The target is an endonuclease domain-containing protein from Microbacteriaceae.

Target sequence: MPGAGLAVRFQQVVAGHRVDALIGERLVVQLDGFAFHSTAADRTRDAAHDRELVARGYTVLRFTYSEVLHRWDVVERSIARAIAQGAHLAR

Starting nanobody, numbered sequentially along the chain: QVQLVESGGGLVQAGGSLRLSCAASGRTSDIFLAGWFRQAPGKEREFVAVVNIYKGPTDYAHSVKGRFTISRDNAKNTVYLQMNSLKPEDTAVYYCAVFDLSGSDGAYRYWGQGTQVTVSS

Folding the sequences together gives this model.
Amino acid sequence: MPGAGLAVRFQQVVAGHRVDALIGERLVVQLDGFAFHSTAADRTRDAAHDRELVARGYTVLRFTYSEVLHRWDVVERSIARAIAQGAHLAR
Amino acid sequence: QVQLVESGGGLVQAGGSLRLSCAASGRTSDIFLAGWFRQAPGKEREFVAVVNIYKGPTDYAHSVKGRFTISRDNAKNTVYLQMNSLKPEDTAVYYCAVFDLSGSDGAYRYWGQGTQVTVSS
Repeated sequence: MPGAGLAVRFQQVVAGHRVDALIGERLVVQLDGFAFHSTAADRTRDAAHDRELVARGYTVLRFTYSEVLHRWDVVERSIARAIAQGAHLAR
Repeated sequence: QVQLVESGGGLVQAGGSLRLSCAASGRTSDIFLAGWFRQAPGKEREFVAVVNIYKGPTDYAHSVKGRFTISRDNAKNTVYLQMNSLKPEDTAVYYCAVFDLSGSDGAYRYWGQGTQVTVSS
């Protein structure tokens, strides 16, 4: 059974932009892959998108696939901390 | 919880092929990545291949690129590793892993029990 009061939605459109995952109402998780971002223009666009989400009241955590594959401890702790601080909750 | 069952391992001659399967069951709706890792005797577990469940790209360890292909069947909650042109260096226990963003407790990683692949010269 899912945990109480929390949902995860993948590939959600938020403020006109597709995000990789939305945890609850306001916690966005974004993944950069080994081959997903190959240009400075791509990185600039991702940064601008993240700033727009933050300006609209979202918390954005961005991880690389390398972190997911090799540093799960970092990913786990970052998400758990954000949830403990209520970053996923509606305002 | 997520349960993972690997299959398809075995003994094969160098140059041969095998296809590994990893069937996921239980609460699978929050899985966003699945992949394969391997561990040879006396070595650390190493990454082999990864796929994003929701239409993301795939990636591979350099040592297997061009020989191995990861794919998925989301309707069956199953991930595959097609291994071609096998070499004795590919001998290892192969583990399936899935990564989820379960809601209430944060992120989780699940491992299968492994399937042995042995490549003889």

All structures and binding outcomes here are computed, and none has been checked by experiment.

We begin with Asp100Glu+Ala107Leu in the binder's CDR3. In the starting design, our first template, Ala107 rests against target Trp72 and Asp100 only grazes it. The variant is predicted to be a worse binder than the template. It has no reliable pose, so its contacts cannot tell us why. Both substitutions add bulk near the tryptophan, which makes crowding one possibility. Neither is carried forward.

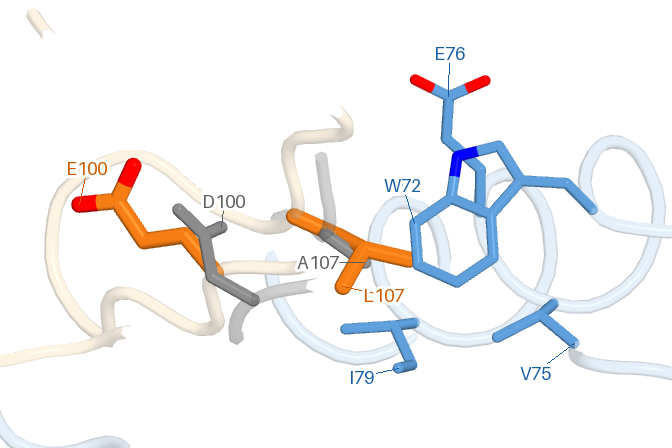
Ala107Leu and Asp100Glu near target Trp72, Val75, Glu76 and Ile79, with old side chains gray, new ones orange and target residues blue. These views use one predicted model apiece and draw its polar contacts as dashes; the text follows the consensus of the predictions, so the two can differ.

Next is Asn52Asp+Gly103Ala. Asn52, in CDR2, hydrogen-bonds to target Tyr65, while Gly103, in CDR3, brushes target Leu6, Val8 and Ile83. On evaluation, this binder is expected to bind more strongly than the template. Asp52 keeps the hydrogen bond and also packs against target Phe34 and Tyr65, and Ala103 settles on target Leu6. Binder Val50 gains target Phe34, and binder Lys55 reaches target Asp20 and hydrogen-bonds to the backbone of target Leu31. A carboxylate is a good acceptor for a tyrosine hydroxyl, and a methyl group suits a nonpolar patch, so either substitution could be helping. This variant becomes the template.

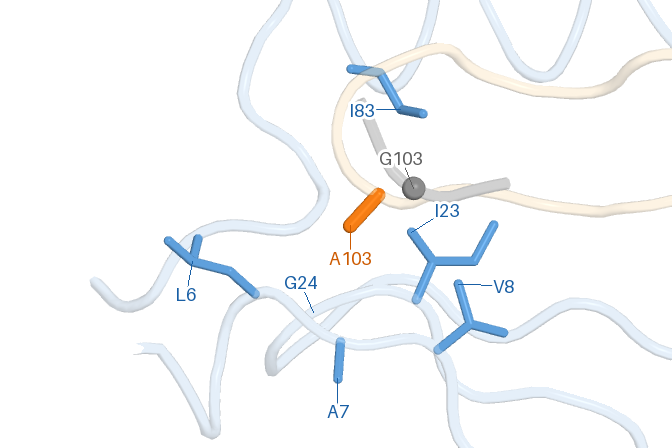
Gly103Ala beside target Leu6, Val8, Ile23 and Ile83.

Consider Leu33Asp+Tyr54Asp+Leu101Asp, one substitution in each CDR. Leu33 lies against target Tyr65 and Val68, Tyr54 against target Phe10, and Leu101 against target Val8, Phe10 and Ile23. The computed call is that binding is sharply down, and the template stays. No dependable pose emerges. The likely problem is that burying a carboxylate strips away its water, and these largely nonpolar partners offer little in return.

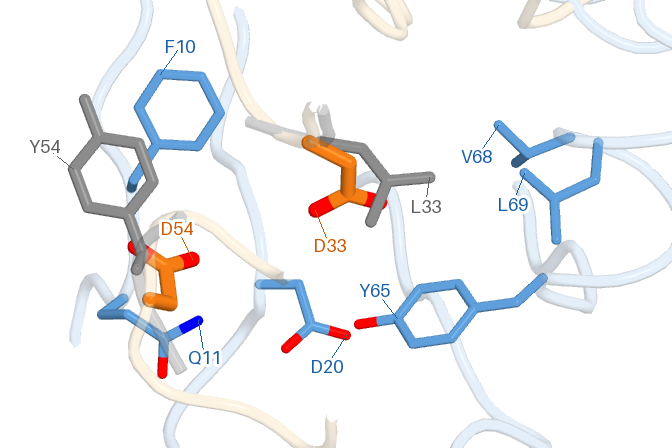
Leu33Asp and Tyr54Asp laid onto the template's pose, near target Phe10, Tyr65, Val68 and Leu69.

In Asp30His+Tyr54Phe+Leu101Gln, the binder's Asp30 starts out skimming target Val8 and Phe10. Tyr54 touches target Phe10, and Leu101 sits among target Val8, Phe10 and Ile23. Predicted binding deteriorates greatly versus the template. Again the pose is too uncertain to read. Phenylalanine preserves the ring at position 54, whereas glutamine brings a polar amide into a hydrophobic cluster. That makes position 101 a reasonable suspect, although the three effects cannot be separated.

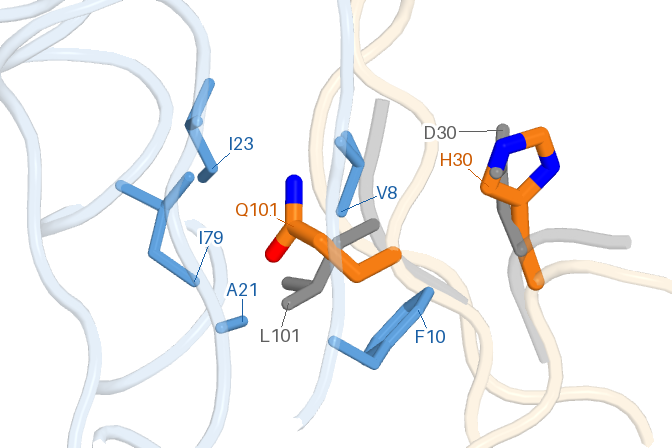
Leu101Gln and Asp30His with target Val8, Phe10, Ala21 and Ile23.

Now take Tyr54Glu+Thr58Tyr+Ala103Leu. Tyr54 contacts target Phe10, Thr58 just reaches target Phe34, and Ala103 contacts target Leu6. Under these substitutions, modeled binding is far worse. Tyr58 hydrogen-bonds to the target backbone from Gly33 to Ala35, Leu103 spreads over target Leu6, Ile23, Ile83 and His88, and Glu54 moves to target Gln11. However, binder Leu33 loses target Val68, and binder Asp52 loses its hydrogen bond to target Tyr65. The new contacts seem to come at the expense of more valuable ones.

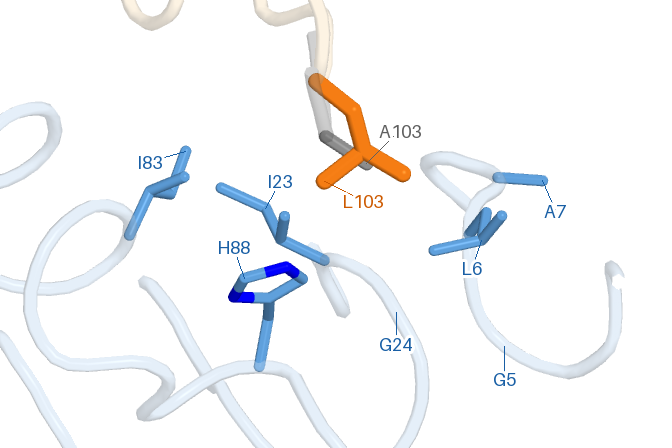
Ala103Leu among target Leu6, Ile23, Ile83 and His88.

The variant Asp30Asn+Tyr54Asn+Pro57Ser alters CDR1 and CDR2. Asp30 lightly touches target Val8 and Phe10, Tyr54 leans on target Phe10, and Pro57 on target Phe34. In the prediction, it looks like a better binder than the template. Asn30 packs against target Val8, Asn54 retains target Phe10, and Ser57 only grazes target Tyr65. Binder Phe32 gains target Val68, and binder Leu33 and Phe37 gain target Leu69, though binder Lys55 no longer packs against target Asp20. Together, the substitutions may let the hydrophobic center sit closer to the target helix. This is the new template.

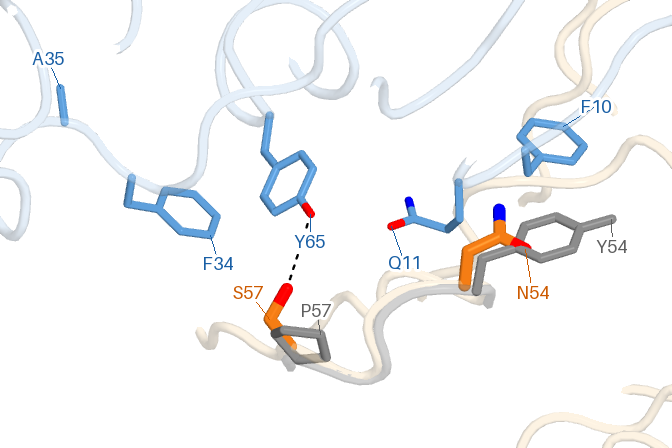
Tyr54Asn and Pro57Ser near target Phe10, Gln11, Phe34 and Tyr65.

Turn to Ile53Trp+Asn54His+Tyr108Leu. Ile53 has no consistent partner, Asn54 touches target Phe10, and Tyr108 brushes target Trp72. This binder is predicted to bind more weakly than the template. The new residues make much the same contacts as the old, but binder Asn30, Phe32 and Leu33 lose target Val8, Val68 and Tyr65, respectively. The cost therefore appears to be indirect, perhaps through the placement of CDR1.

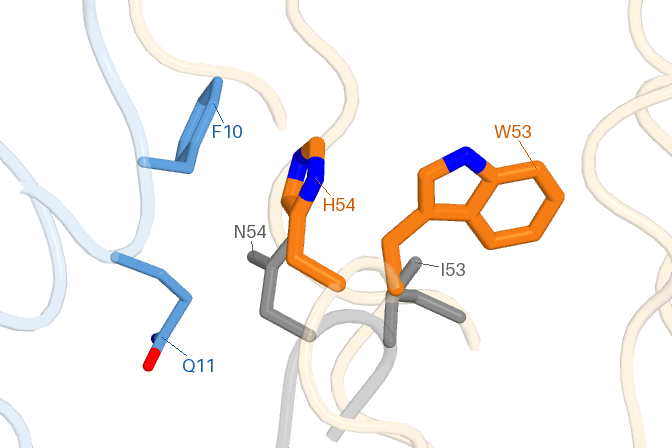
Asn54His and Ile53Trp with target Phe10 and Gln11.

Phe32Glu+Ala103Leu comes next. Phe32, in CDR1, spans target Phe10, Leu31, Val68 and Trp72, and Ala103 meets target Leu6. Here the call is that predicted binding is far down. The pose shifts: Glu32 forms a salt bridge with target Arg9 and keeps only target Leu31 of its former partners, while Leu103 hardly reaches target Ile23 and Ile83. Binder Asp52 ends up near target Asp20, a like charge. One salt bridge probably cannot replace a ring that joins several hydrophobic partners, though Leu103 may also contribute.

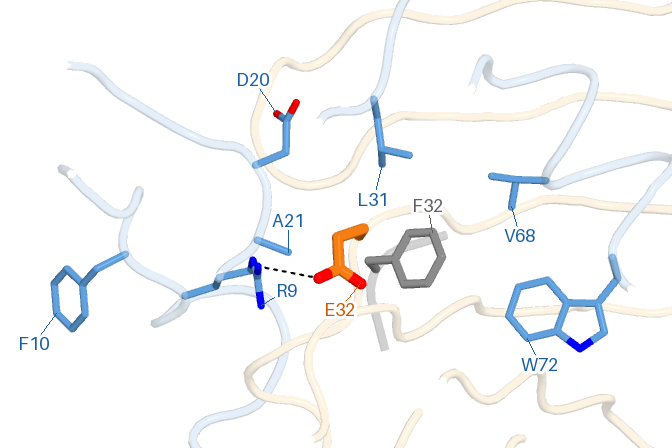
Phe32Glu amid target Arg9, Phe10, Leu31, Val68 and Trp72.

For Asn54His+Phe99Tyr+Tyr108Leu, recall that Asn54 contacts target Phe10 and Tyr108 skims target Trp72. Phe99, in CDR3, covers target Val68, Leu69 and Trp72. Computed binding deteriorates versus the template. All three positions keep their partners, yet binder Leu33 and Phe37 both lose target Leu69. The contacts do not reveal which substitution is responsible.

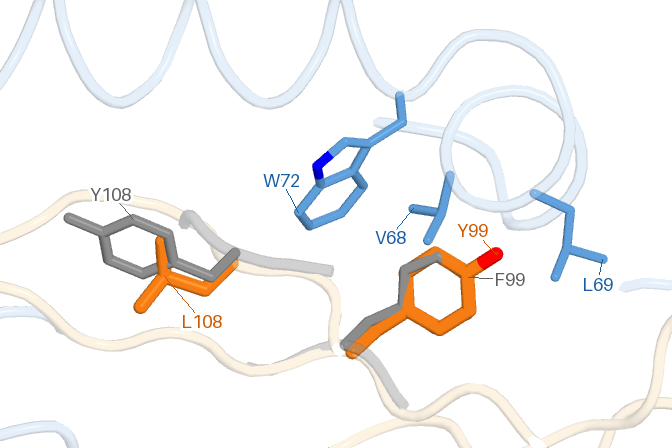
Phe99Tyr and Tyr108Leu beside target Val68, Leu69 and Trp72.

Consider Leu33Ile+Ser102Asn. Leu33 lies along the target helix at Tyr65, Val68 and Leu69, and Ser102 has glancing contact with target Val8, Ile23 and Ile83. Under this pair, binding is expected to be worse. Ile33 touches target Leu31 in place of the helix, and Asn102 remains marginal. Binder Phe32 and Phe37 also lose helix contacts, and binder Lys55 loses a hydrogen bond to target Tyr65. Isoleucine is similarly hydrophobic to leucine but branches closer to the backbone, so shape may matter here as well as polarity.

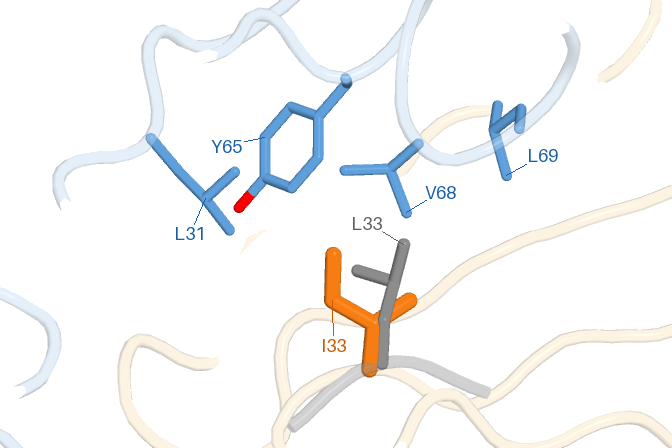
Leu33Ile with target Leu31, Tyr65, Val68 and Leu69.

Phe99Leu+Ser102Gly+Arg109Lys lies entirely in CDR3. Phe99 contacts target Val68, Leu69 and Trp72, Arg109 shares that tryptophan, and Ser102 grazes target Val8, Ile23 and Ile83. As modeled, the variant looks like a far worse binder than the template. The nanobody changes position, with Leu99 on target Trp72, Val75 and Glu76. Gly102 and Lys109 make backbone hydrogen bonds with target Leu6 and Glu76, respectively, but binder Phe32 loses target Val68 and Trp72, and binder Leu33 loses target Tyr65. Removing the ring, loosening the loop with glycine, or both may let the binder slide.

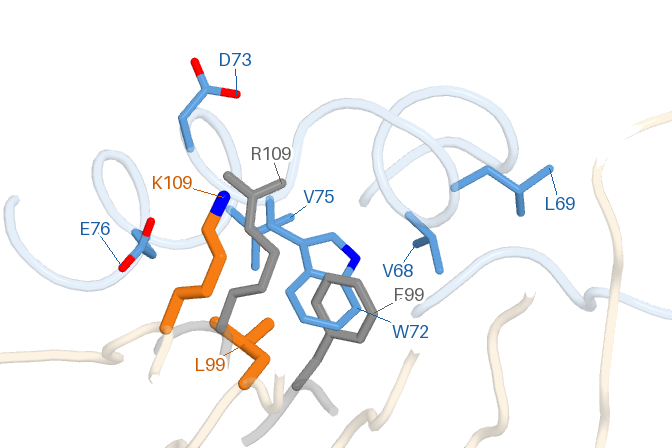
Phe99Leu and Arg109Lys along target Val68, Leu69, Trp72, Val75 and Glu76.

Now take Asn54His+Phe99Tyr, where the old residues touch target Phe10 and the target's Val68, Leu69 and Trp72, respectively. This binder is predicted to bind about as strongly as the template, which we keep. Both new residues retain those partners, although binder Phe32 loses target Trp72. Notice that the same pair fares worse when Tyr108Leu is added. That comparison assigns a cost to Tyr108Leu, at least in this background. Since Tyr108 scarcely meets the target, its role may be to support CDR3.

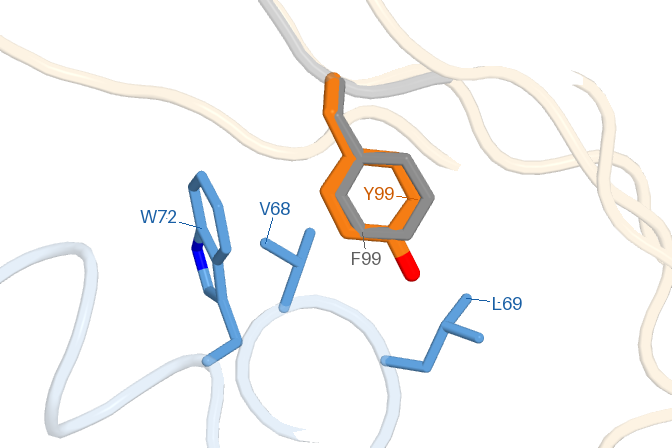
Phe99Tyr against target Val68, Leu69 and Trp72.

Ile53Trp+Phe99Tyr pairs a position that lacks a steady target contact with the ring on target Val68, Leu69 and Trp72. The computed call is that binding is down. Trp53 finds no lasting partner, Tyr99 loses target Leu69, and binder Asn30, Phe32 and Leu33 lose target Val8, Val68 and Leu69, respectively. Tyr99 is tolerated alongside His54, and both Trp53 variants disturb CDR1, so the bulky tryptophan is the likelier cause.

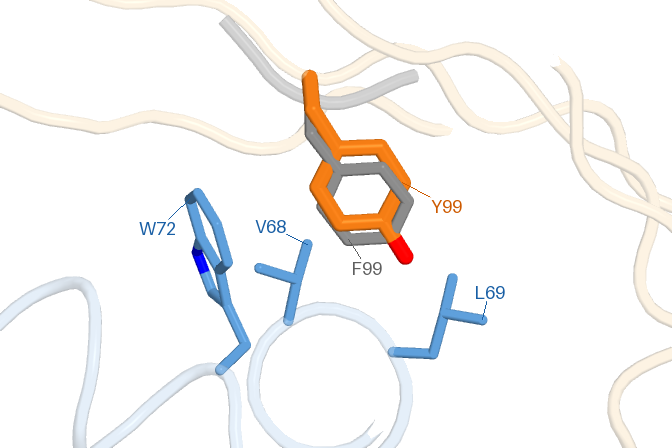
Phe99Tyr in this variant, with target Val68, Leu69 and Trp72.

In Ser29Thr+Ser57Gly+Tyr108Leu, the old residues make only faint contact, with target Phe10, Tyr65 and Trp72 in that order. Predicted binding deteriorates versus the template. Thr29 and Leu108 keep their light contacts, Gly57 brushes target Phe34, and binder Leu33 loses target Leu69. This agrees with the earlier cost of Tyr108Leu, without clearing the other two substitutions.

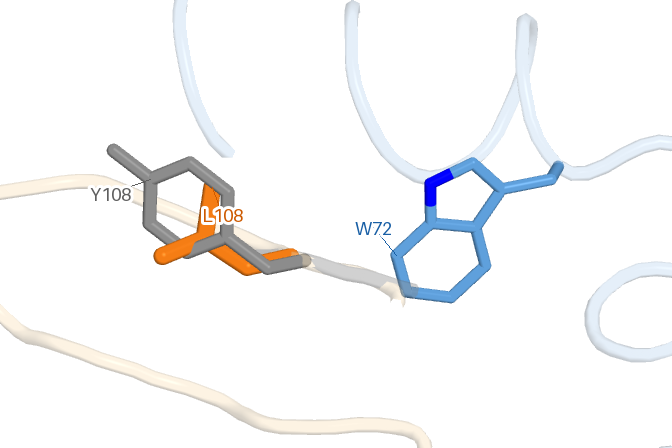
Tyr108Leu beside target Trp72.

Next comes Gly106Tyr+Ala107Leu. Gly106 skims target Ile79 and Ile83, and Ala107 rests on target Trp72. Under these substitutions, modeled binding is much worse. Tyr106 has no stable partner, and Leu107 sits farther along the helix, on target Glu76 and Ile79. Binder Leu101 loses target Val8, and binder Lys55 loses its hydrogen bond to target Tyr65. This stretch of CDR3 may need small residues to lie properly against the target.

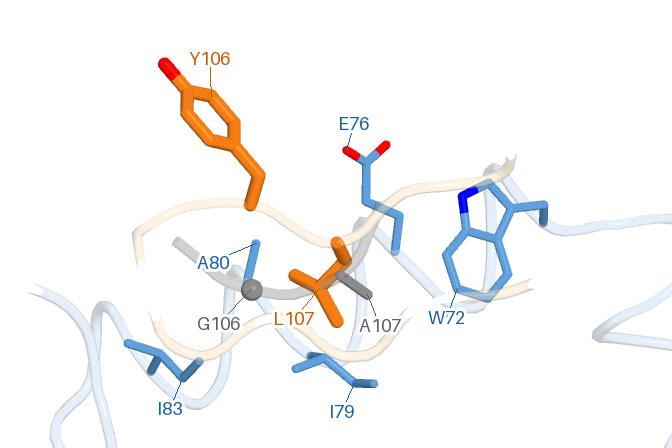
Ala107Leu and Gly106Tyr near target Trp72, Glu76, Ile79 and Ile83.

Turn to Asp52Phe+Leu101Ile+Ser102Val. Asp52 hydrogen-bonds to target Tyr65, Leu101 contacts target Val8, Phe10 and Ile23, and Ser102 lies at the fringe of that patch. The variant is predicted to be a far worse binder than the template. Phe52 packs against target Leu31 and Phe34, Ile101 misses target Phe10, and Val102 stays peripheral. Several CDR1 contacts also disappear. Added hydrophobic surface apparently does not make up for losing the hydrogen bond and the leucine's fit.

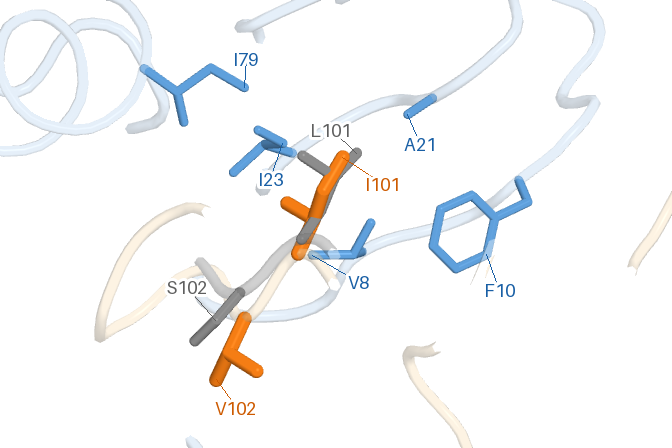
Leu101Ile and Ser102Val with target Val8, Phe10, Ala21 and Ile23.

Consider Ile31Val+Ser102Ile+Ala103Gly. Ile31 just reaches target Phe10, Ser102 grazes target Val8, Ile23 and Ile83, and Ala103 sits on target Leu6. This binder is expected to bind much more weakly than the template. Val31 changes little, while Ile102 engages target Gly3, Leu6, Val8 and Ile23. Meanwhile binder Gly103 leaves target Leu6, binder Leu101 loses target Val8, and binder Leu33 loses target Leu69. The isoleucine may be displacing its neighbors, and the missing methyl at 103 could add to the loss.

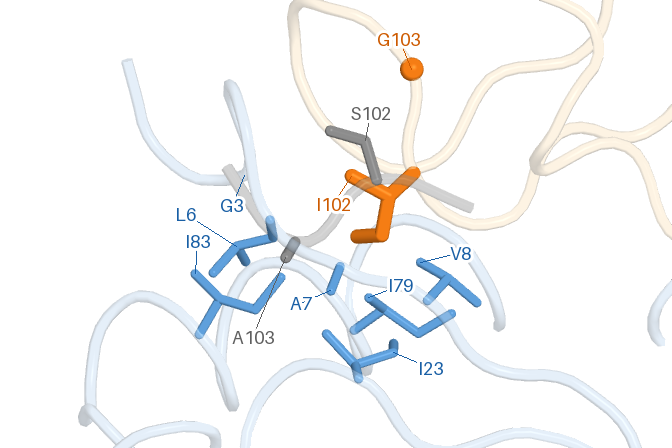
Ser102Ile and Ala103Gly among target Gly3, Leu6, Val8 and Ile23.

Asn30Asp+Ala107Pro restores the starting residue at position 30. In the template, Asn30 touches target Val8 and Ala107 touches target Trp72. The call here is that predicted binding is down. Both contacts persist, and Pro107 adds target Glu76 and Ile79, so the contacts do not explain the result. Proline's backbone constraint or the returning charge beside a nonpolar residue could be responsible.

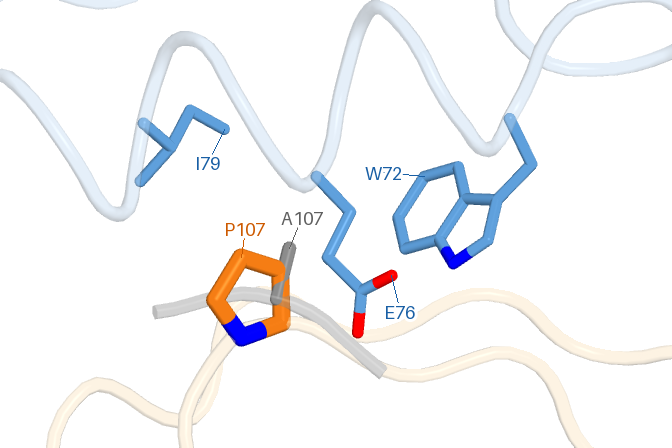
Ala107Pro beside target Trp72, Glu76 and Ile79.

Now take Asn54His+Ala103Pro, where Asn54 contacts target Phe10 and Ala103 contacts target Leu6. Computed binding holds about steady versus the template, which is retained. His54 keeps target Phe10, and Pro103 covers target Leu6, Ala7 and Val8. A compact proline seems to fit at this point in the loop, though its wider contact brings no evident gain.

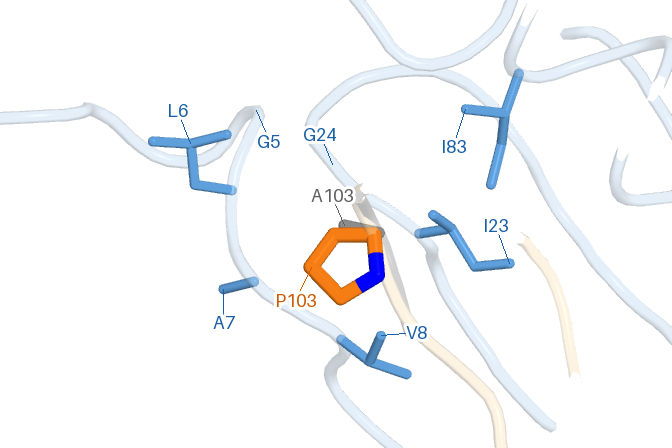
Ala103Pro against target Leu6, Ala7 and Val8.

The best design overall carries Asp30Asn+Asn52Asp+Tyr54Asn+Pro57Ser+Gly103Ala. It is predicted to bind far better than the starting nanobody, and its interface is modeled with confidence.

Final sequence: QVQLVESGGGLVQAGGSLRLSCAASGRTSNIFLAGWFRQAPGKEREFVAVVDINKGSTDYAHSVKGRFTISRDNAKNTVYLQMNSLKPEDTAVYYCAVFDLSASDGAYRYWGQGTQVTVSS

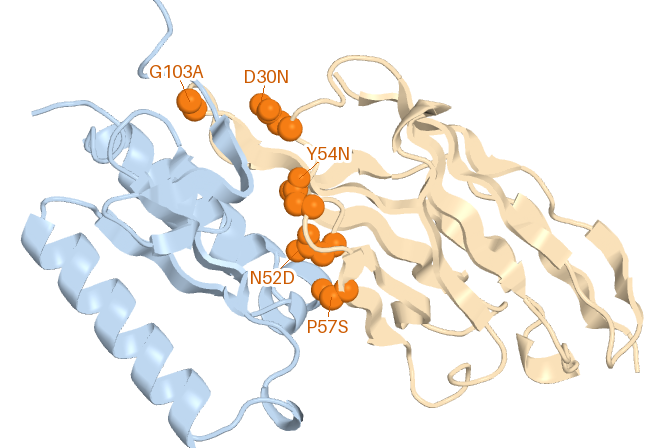
The final complex, with the target pale blue, the binder pale orange and the side chains that differ from the start as orange spheres.

What does this target want from a binder? The predictions favor a hydrophobic center that links the target helix bearing Tyr65, Val68, Leu69 and Trp72 to the target strands bearing Val8, Phe10, Ile23 and Leu31. On the binder, that means phenylalanine at 32, leucines at 33 and 101, and an aromatic ring at 99. Binder Phe37, Phe47 and Val50 surround target Leu69, while binder Ala107 and Arg109 flank target Trp72.

The favored polar contacts come from CDR2. Binder Asp52 and Lys55 both hydrogen-bond to target Tyr65, and the lysine also forms a salt bridge with target Asp20 and a hydrogen bond to the backbone of target Leu31. At the binder's rim, the predictions favor neutral polar residues (Asn30, Ser57, and asparagine or histidine at 54) and a compact alanine or proline at 103. Most of these preferences are inferred from combined substitutions.

The predictions argue against charged or polar replacements at binder positions 32, 33 and 101, isoleucine in place of either leucine, and added bulk at 53, 102, 106 or 107. They also disfavor leucine at 103 or 108. Above all, they favor preserving the central contacts, since variants that gain new ones while pulling binder Phe32 or Leu33 away from their helix partners are consistently predicted to bind worse.